Engineer: The target is a bacterial acyl carrier protein, with this sequence: MSVEDKVKKIIAEKLGVEIDKVVPEASFVDDLGADSLDLVELIMSMEEEFETDISDEVAEKLLTVKDVIDYINSH

The starting design is an antibody Fv: VH: QVQLVQSGAEVKKPGASVKVSCKASGYTFTKYPIHWVRQAPGQGLEWMGYIAHYPTLNEYNQKFKDRVTMTRDTSTSTVYMELSSLRSEDTAVYYCARESDKESAIAYWGQGTLVTVSS VL: DVVMTQSPLSLPVTLGQPASISCRSSQSLLSRTGNTLLHWFQQRPGQSPRRLIYKVSNRDSGVPDRFSGSGSGTDFTLKISRVEAEDVGVYYCSQTVSSRPTFGGGTKVEIK

Modelled complex:
């Protein structure tokens, strides 16, 4: 399973949205309905799945599905 | 064992500030948000806000937003809640509490800290 | 804010008899993940709250099976099948469908 496929699956599961709505340009807040606590849990799920560290400053800039995919692909 | 141990009772005058500490142990401190909930004497539970690993994602109850500050010290696994411009209505037991996850709510509670505001 | 309304406010019960506590929410507690985010807490005299039941009907670890939860939509019930002396305290329902949890006003269970 690709990084993109894993990221989309986690987002769909954590936010309770259909996977076909989890497109790269989708905003977590505006398009997928995430609140701040959803984002906390989502980011921590990404750290665990991909064994990566996401700093406070990076977390603040992860606004879209693509932002997450790009971060994980470069780290 | 998850434990949340809070600082001791405080007596304050109106207009002062109070800072309550909550020391966490038994889990990876940064993985779970800490909530603050208060309970006035003989009253129910009132959510004040939470502090998360990512400070920009902290959230405060609008009622307290202008008077509450939540901070953390990862090196000591301690969360702080500071409430300023105290009023007699702020007399309450203040609890820190760790969620298990967003959908399953708060699972672990500190022992509570009584803050008394009297003139 | 989601308003949570409990009844009764006070519930005197005979030892060994059942008790039933009602909780009603101002809106549906069904989340977009398909879970209903209604929870119950117990607060014994002089103690911190303790989670009893999460997501309507799931008992927390160490909670006796005499406690059960049910309900859907906006109407929920906590039942104690046979009240024991250790069940004295105040019971709160709570919701986490929004980022701001809210609590019911509490139901005080006493032995009469």

How does it sit on the target?

Analyst: It has no reliably predicted placement. All structures and binding effects here come from computational prediction, not from experiments. Numbering is sequential along each chain; H: and L: mark the binder's heavy and light chains, and target residues have no prefix.

Engineer: What does H:Y54→W do in CDR-H2?

Analyst: It scores below the starting design. The ring system grows, but neither version settles into a dependable pose, so contacts cannot explain the drop.

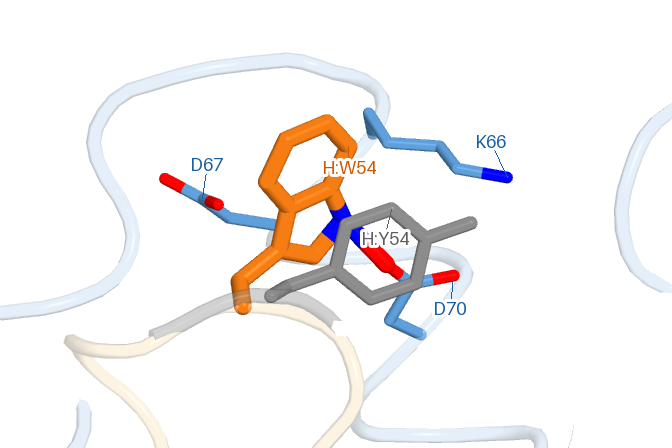
H:Y54→W near target K66, D67 and D70, with the old binder overlaid on the new pose, the old side chain gray, the new orange and target residues blue. Each close-up shows one of several predicted models, with close polar atoms joined by dashes; some don't hold up in repeat predictions, and the text doesn't count them.

Engineer: And L:S99→R, in CDR-L3?

Analyst: This mutant also scores below the start. It adds positive charge against an acidic target, yet the placement stays uncertain.

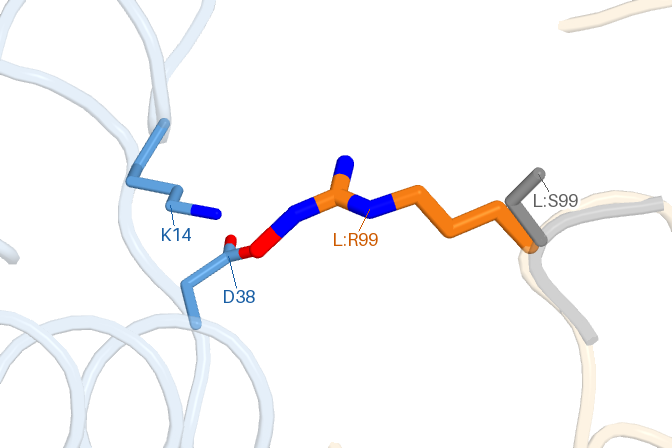
L:S99→R with target K14 and D38, the old binder overlaid on the new pose.

Engineer: What about H:Y54→D?

Analyst: The score falls below the starting design's. A short acid replaces the aromatic ring, with no trustworthy interface to interpret.

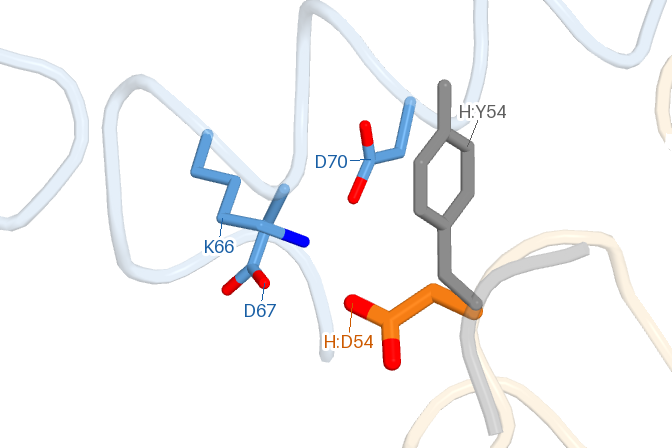
H:Y54→D with target K66, D67 and D70, the old binder overlaid on the new pose.

Engineer: How does H:L57→S fare, in the same loop?

Analyst: Below the start. It trades a hydrophobic side chain for a small polar one, and the pose remains unresolved.

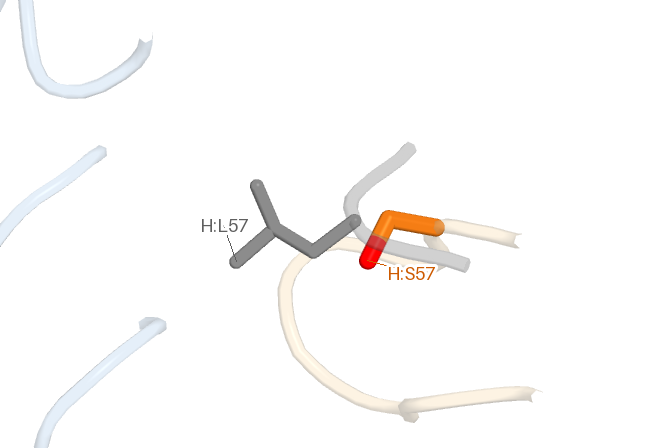
H:L57→S, the old binder overlaid on the new pose, with no target residue near enough to draw.

Engineer: And H:P55→D?

Analyst: That scores below the start too. Aspartate lifts proline's backbone constraint in CDR-H2 and adds negative charge, but without a reliable pose neither can be blamed.

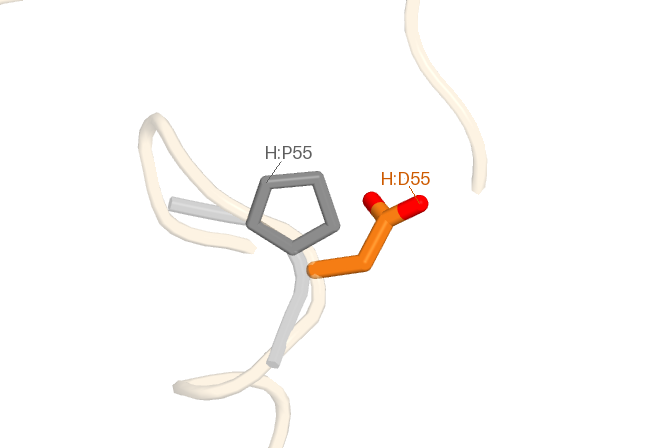
H:P55→D, the old binder overlaid on the new pose, with no target residue within drawing range.

Engineer: What happens with H:K31→L, in CDR-H1?

Analyst: It comes in below the starting design, which remains the current lead. A positive charge gives way to a hydrocarbon, and the binder still has no clear placement.

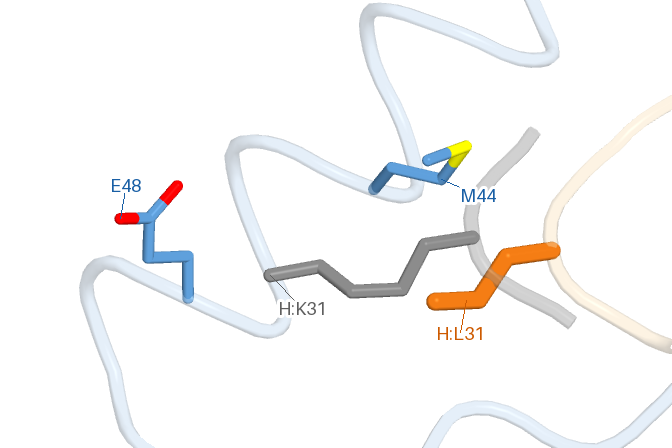
H:K31→L with target M44 and E48.

Engineer: What about H:H53→K, in CDR-H2?

Analyst: It scores far above the start and becomes the current lead. There is now a credible pose, in which H:K53 forms salt bridges with target E47, on a helix, and D53, in a loop. Lysine is longer and more consistently charged than histidine, so it plausibly anchors the binder between these acids.

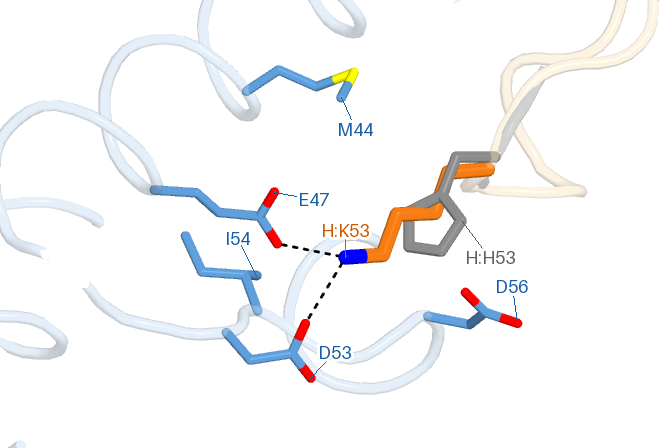
H:H53→K with target M44, E47, D53, I54 and D56.

Engineer: How does L:T33→Q do, in CDR-L1?

Analyst: Far below the current lead. The threonine only grazes target E13, K14, L15 and G16, yet with glutamine the pose becomes uncertain. Such faint contacts do not explain so large a loss.

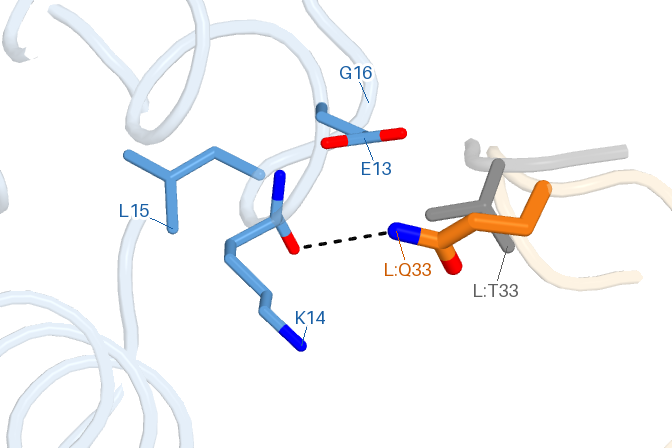
L:T33→Q with target E13, K14, L15 and G16.

Engineer: And H:T56→H, in CDR-H2?

Analyst: This replacement scores far above the current lead and is carried forward with H:K53. Threonine rests against target E60, whereas histidine covers both A59 and E60. Elsewhere, H:E59 gains contact with target S36. The broader ring may fit this helical surface better and help seat the loop.

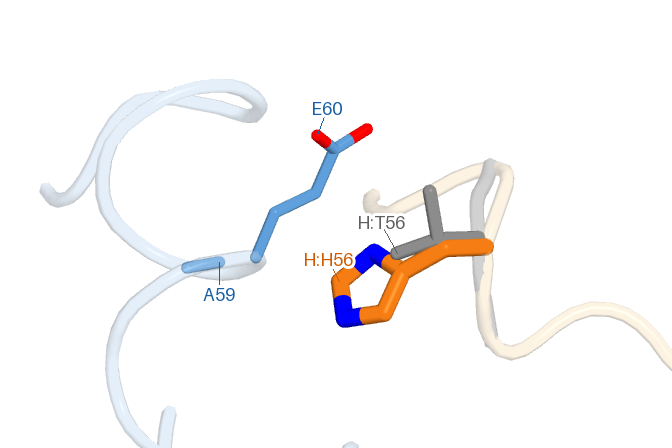
H:T56→H with target A59 and E60.

Engineer: What does H:K53→L do?

Analyst: It drops the score far below the current lead. The salt bridges to target E47 and D53 vanish, and leucine merely brushes D56. CDR-H1 contacts shift: H:K31 trades target M44 for a salt bridge with E47, H:Y32 meets M44, and H:P33 meets V40. H:K102 also loses its packing against D38. The new contacts apparently cannot substitute for a positive charge at heavy position 53.

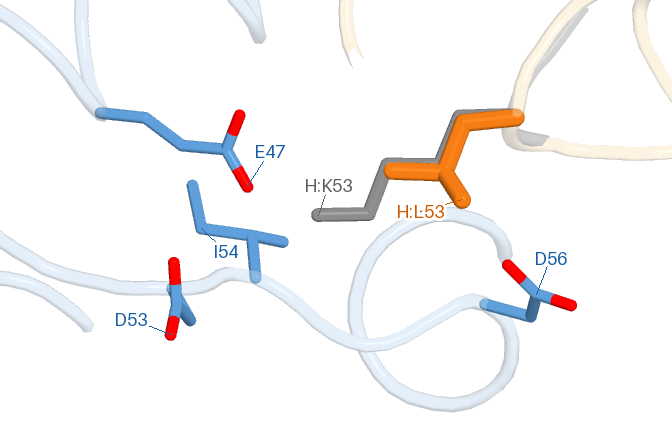
H:K53→L with target E47, D53, I54 and D56.

Engineer: And H:K53→R?

Analyst: It scores about level with the current lead, so lysine stays. Arginine bridges target D53 and D56 instead of E47 and D53, lies against M44 and hydrogen-bonds to the I54 backbone. Meanwhile, target L37 loses its backbone hydrogen bond with H:Y50 and its contact with H:E99. Either long cation seems to suit this acidic patch.

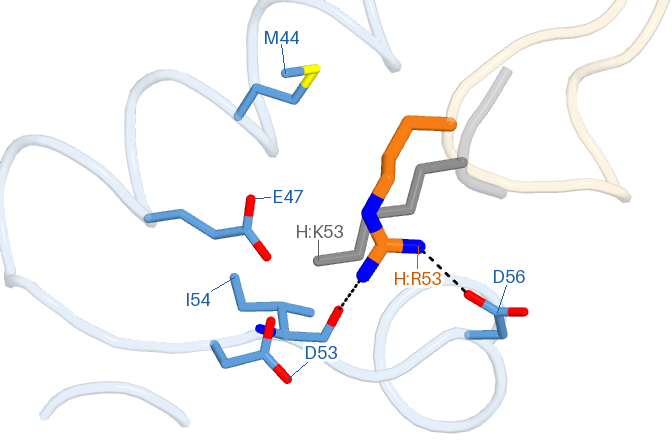
H:K53→R with target M44, E47, D53, I54 and D56.

Engineer: How does L:S99→R fare on the current lead?

Analyst: It scores far below it. Serine makes a backbone hydrogen bond to target D35, while arginine only leans on that acid, without a salt bridge. H:Y50 and H:E99 lose the same links to L37 as in the previous mutant, and H:A52 loses V40. The bulkier side chain may disturb the fit, whatever its charge.

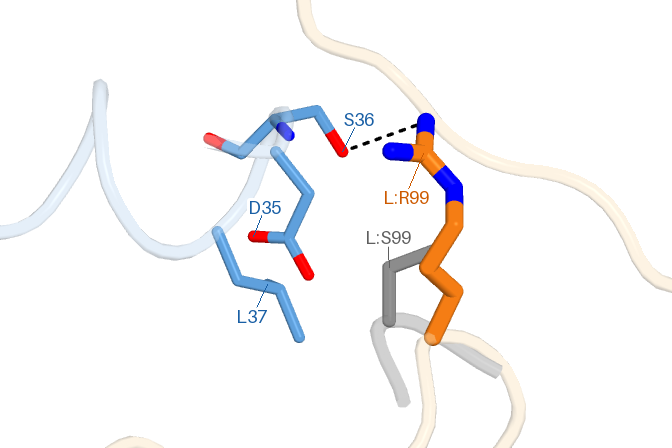
L:S99→R with target D35, S36 and L37.

Engineer: And H:Y54→W on the current lead?

Analyst: It scores above it and is kept. Tyrosine contacts target I43, M44 and A59 and hydrogen-bonds to E47. Tryptophan keeps that packing, extends it to V40, E47 and D56, and hydrogen-bonds to the I54 backbone instead. The larger ring probably fills this partly hydrophobic site more fully. Since the same replacement hurts the starting design, its benefit may depend on the loop already being seated.

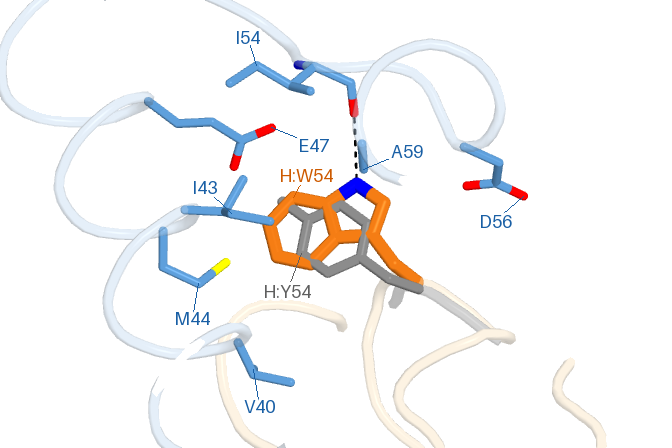
H:Y54→W with target V40, I43, M44, E47, I54, D56 and A59.

Engineer: What does L:T33→Q do in this background?

Analyst: The score is about unchanged, and threonine stays. Where threonine skims target E13, K14 and G16, glutamine hydrogen-bonds to the K14 backbone and rests on G16, with no evident benefit. Perhaps the revised CDR-H2 now steadies the pose enough to tolerate it.

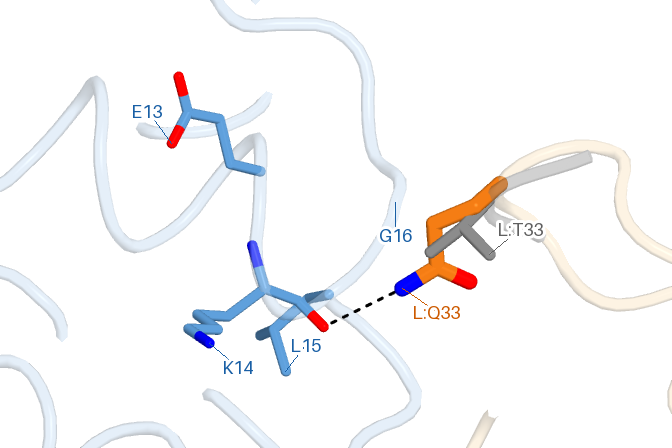
L:T33→Q with target E13, K14, L15 and G16.

Engineer: What about L:D60→A, in CDR-L2?

Analyst: It scores roughly even with the current lead and is not adopted. Neither residue has a persistent target contact, which may be why removing this negative charge matters little.

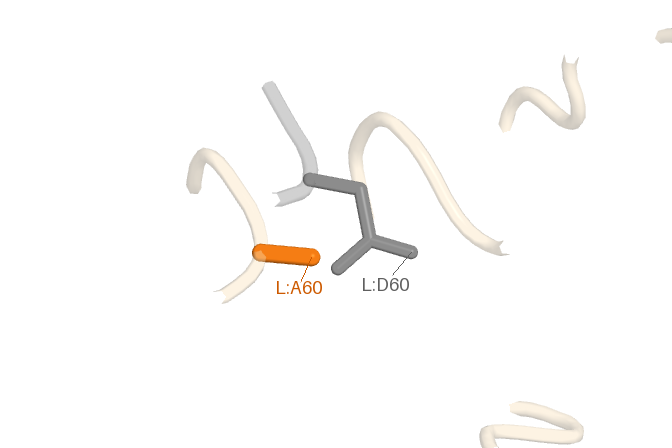
L:D60→A, with no target residue close enough to show.

Engineer: And H:W54→I?

Analyst: That lands far below the current lead. Tryptophan's broad packing and its bond to the target I54 backbone give way to an unresolved pose. Hydrophobicity alone seems insufficient, as isoleucine lacks both a flat ring and a side-chain hydrogen-bond donor.

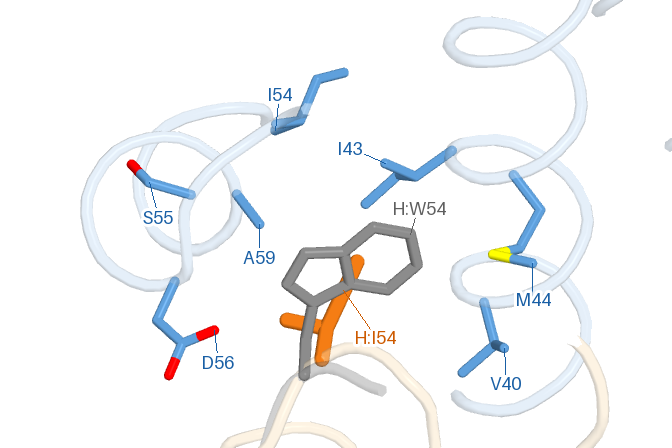
H:W54→I overlaid on the earlier design's pose, with target V40, I43, M44, I54, S55, D56 and A59.

Engineer: How does H:E99→Y do, in CDR-H3?

Analyst: About the same as the current lead, so glutamate stays. Both side chains lie against target L37. Tyrosine removes a negative charge close to target E41, but H:K102 loses its salt bridges to D35 and D38 and its contact with L37. The relief and the losses may cancel.

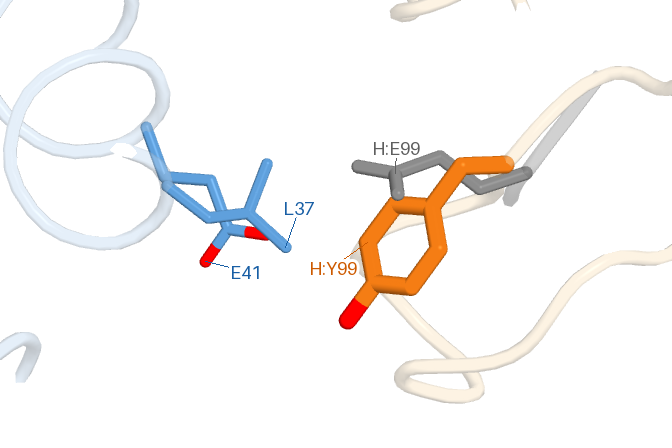
H:E99→Y with target L37 and E41.

Engineer: Which design is best overall?

Analyst: The one carrying H:H53→K/H:Y54→W/H:T56→H, which scores far above the start and has a confidently predicted interface. Its sequence is: VH: QVQLVQSGAEVKKPGASVKVSCKASGYTFTKYPIHWVRQAPGQGLEWMGYIAKWPHLNEYNQKFKDRVTMTRDTSTSTVYMELSSLRSEDTAVYYCARESDKESAIAYWGQGTLVTVSS VL: DVVMTQSPLSLPVTLGQPASISCRSSQSLLSRTGNTLLHWFQQRPGQSPRRLIYKVSNRDSGVPDRFSGSGSGTDFTLKISRVEAEDVGVYYCSQTVSSRPTFGGGTKVEIK

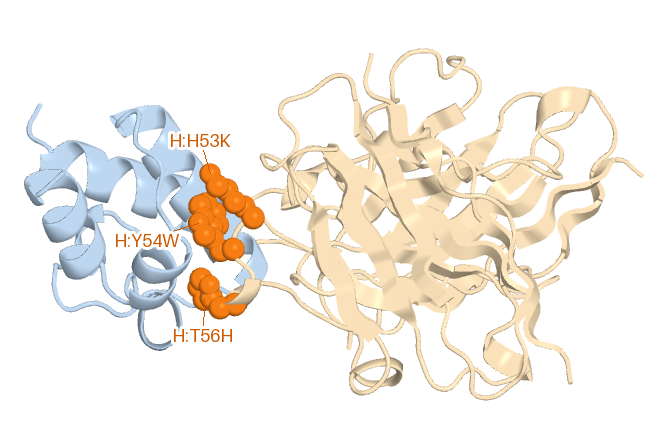
The whole final complex, with the target pale blue, the binder pale orange and side chains that differ from the start as orange spheres.

Engineer: So what does this target want from a binder?

Analyst: The predictions favor a CDR-H2 that pairs charge with broad packing. Heavy position 53 wants lysine or arginine for the acids around target D53. Position 54 wants a large aromatic, preferably tryptophan once the loop is seated, against target V40, I43, M44 and A59. At position 56, histidine is preferred to threonine beside target A59 and E60.

Around that core, H:K31 forms a salt bridge with target E48, H:K102 with D35 and D38, and L:R32 with D38. H:Y50 and H:L57 cover the helix beginning at target S36, and the small L:S99 fits beside D35. These roles rest mainly on modelled contacts, with few or no alternatives compared.

The predictions argue against leucine at heavy position 53, isoleucine at heavy position 54 and arginine at light position 99. Positive charge appears useful where it can reach an acid without disturbing the neighboring packing.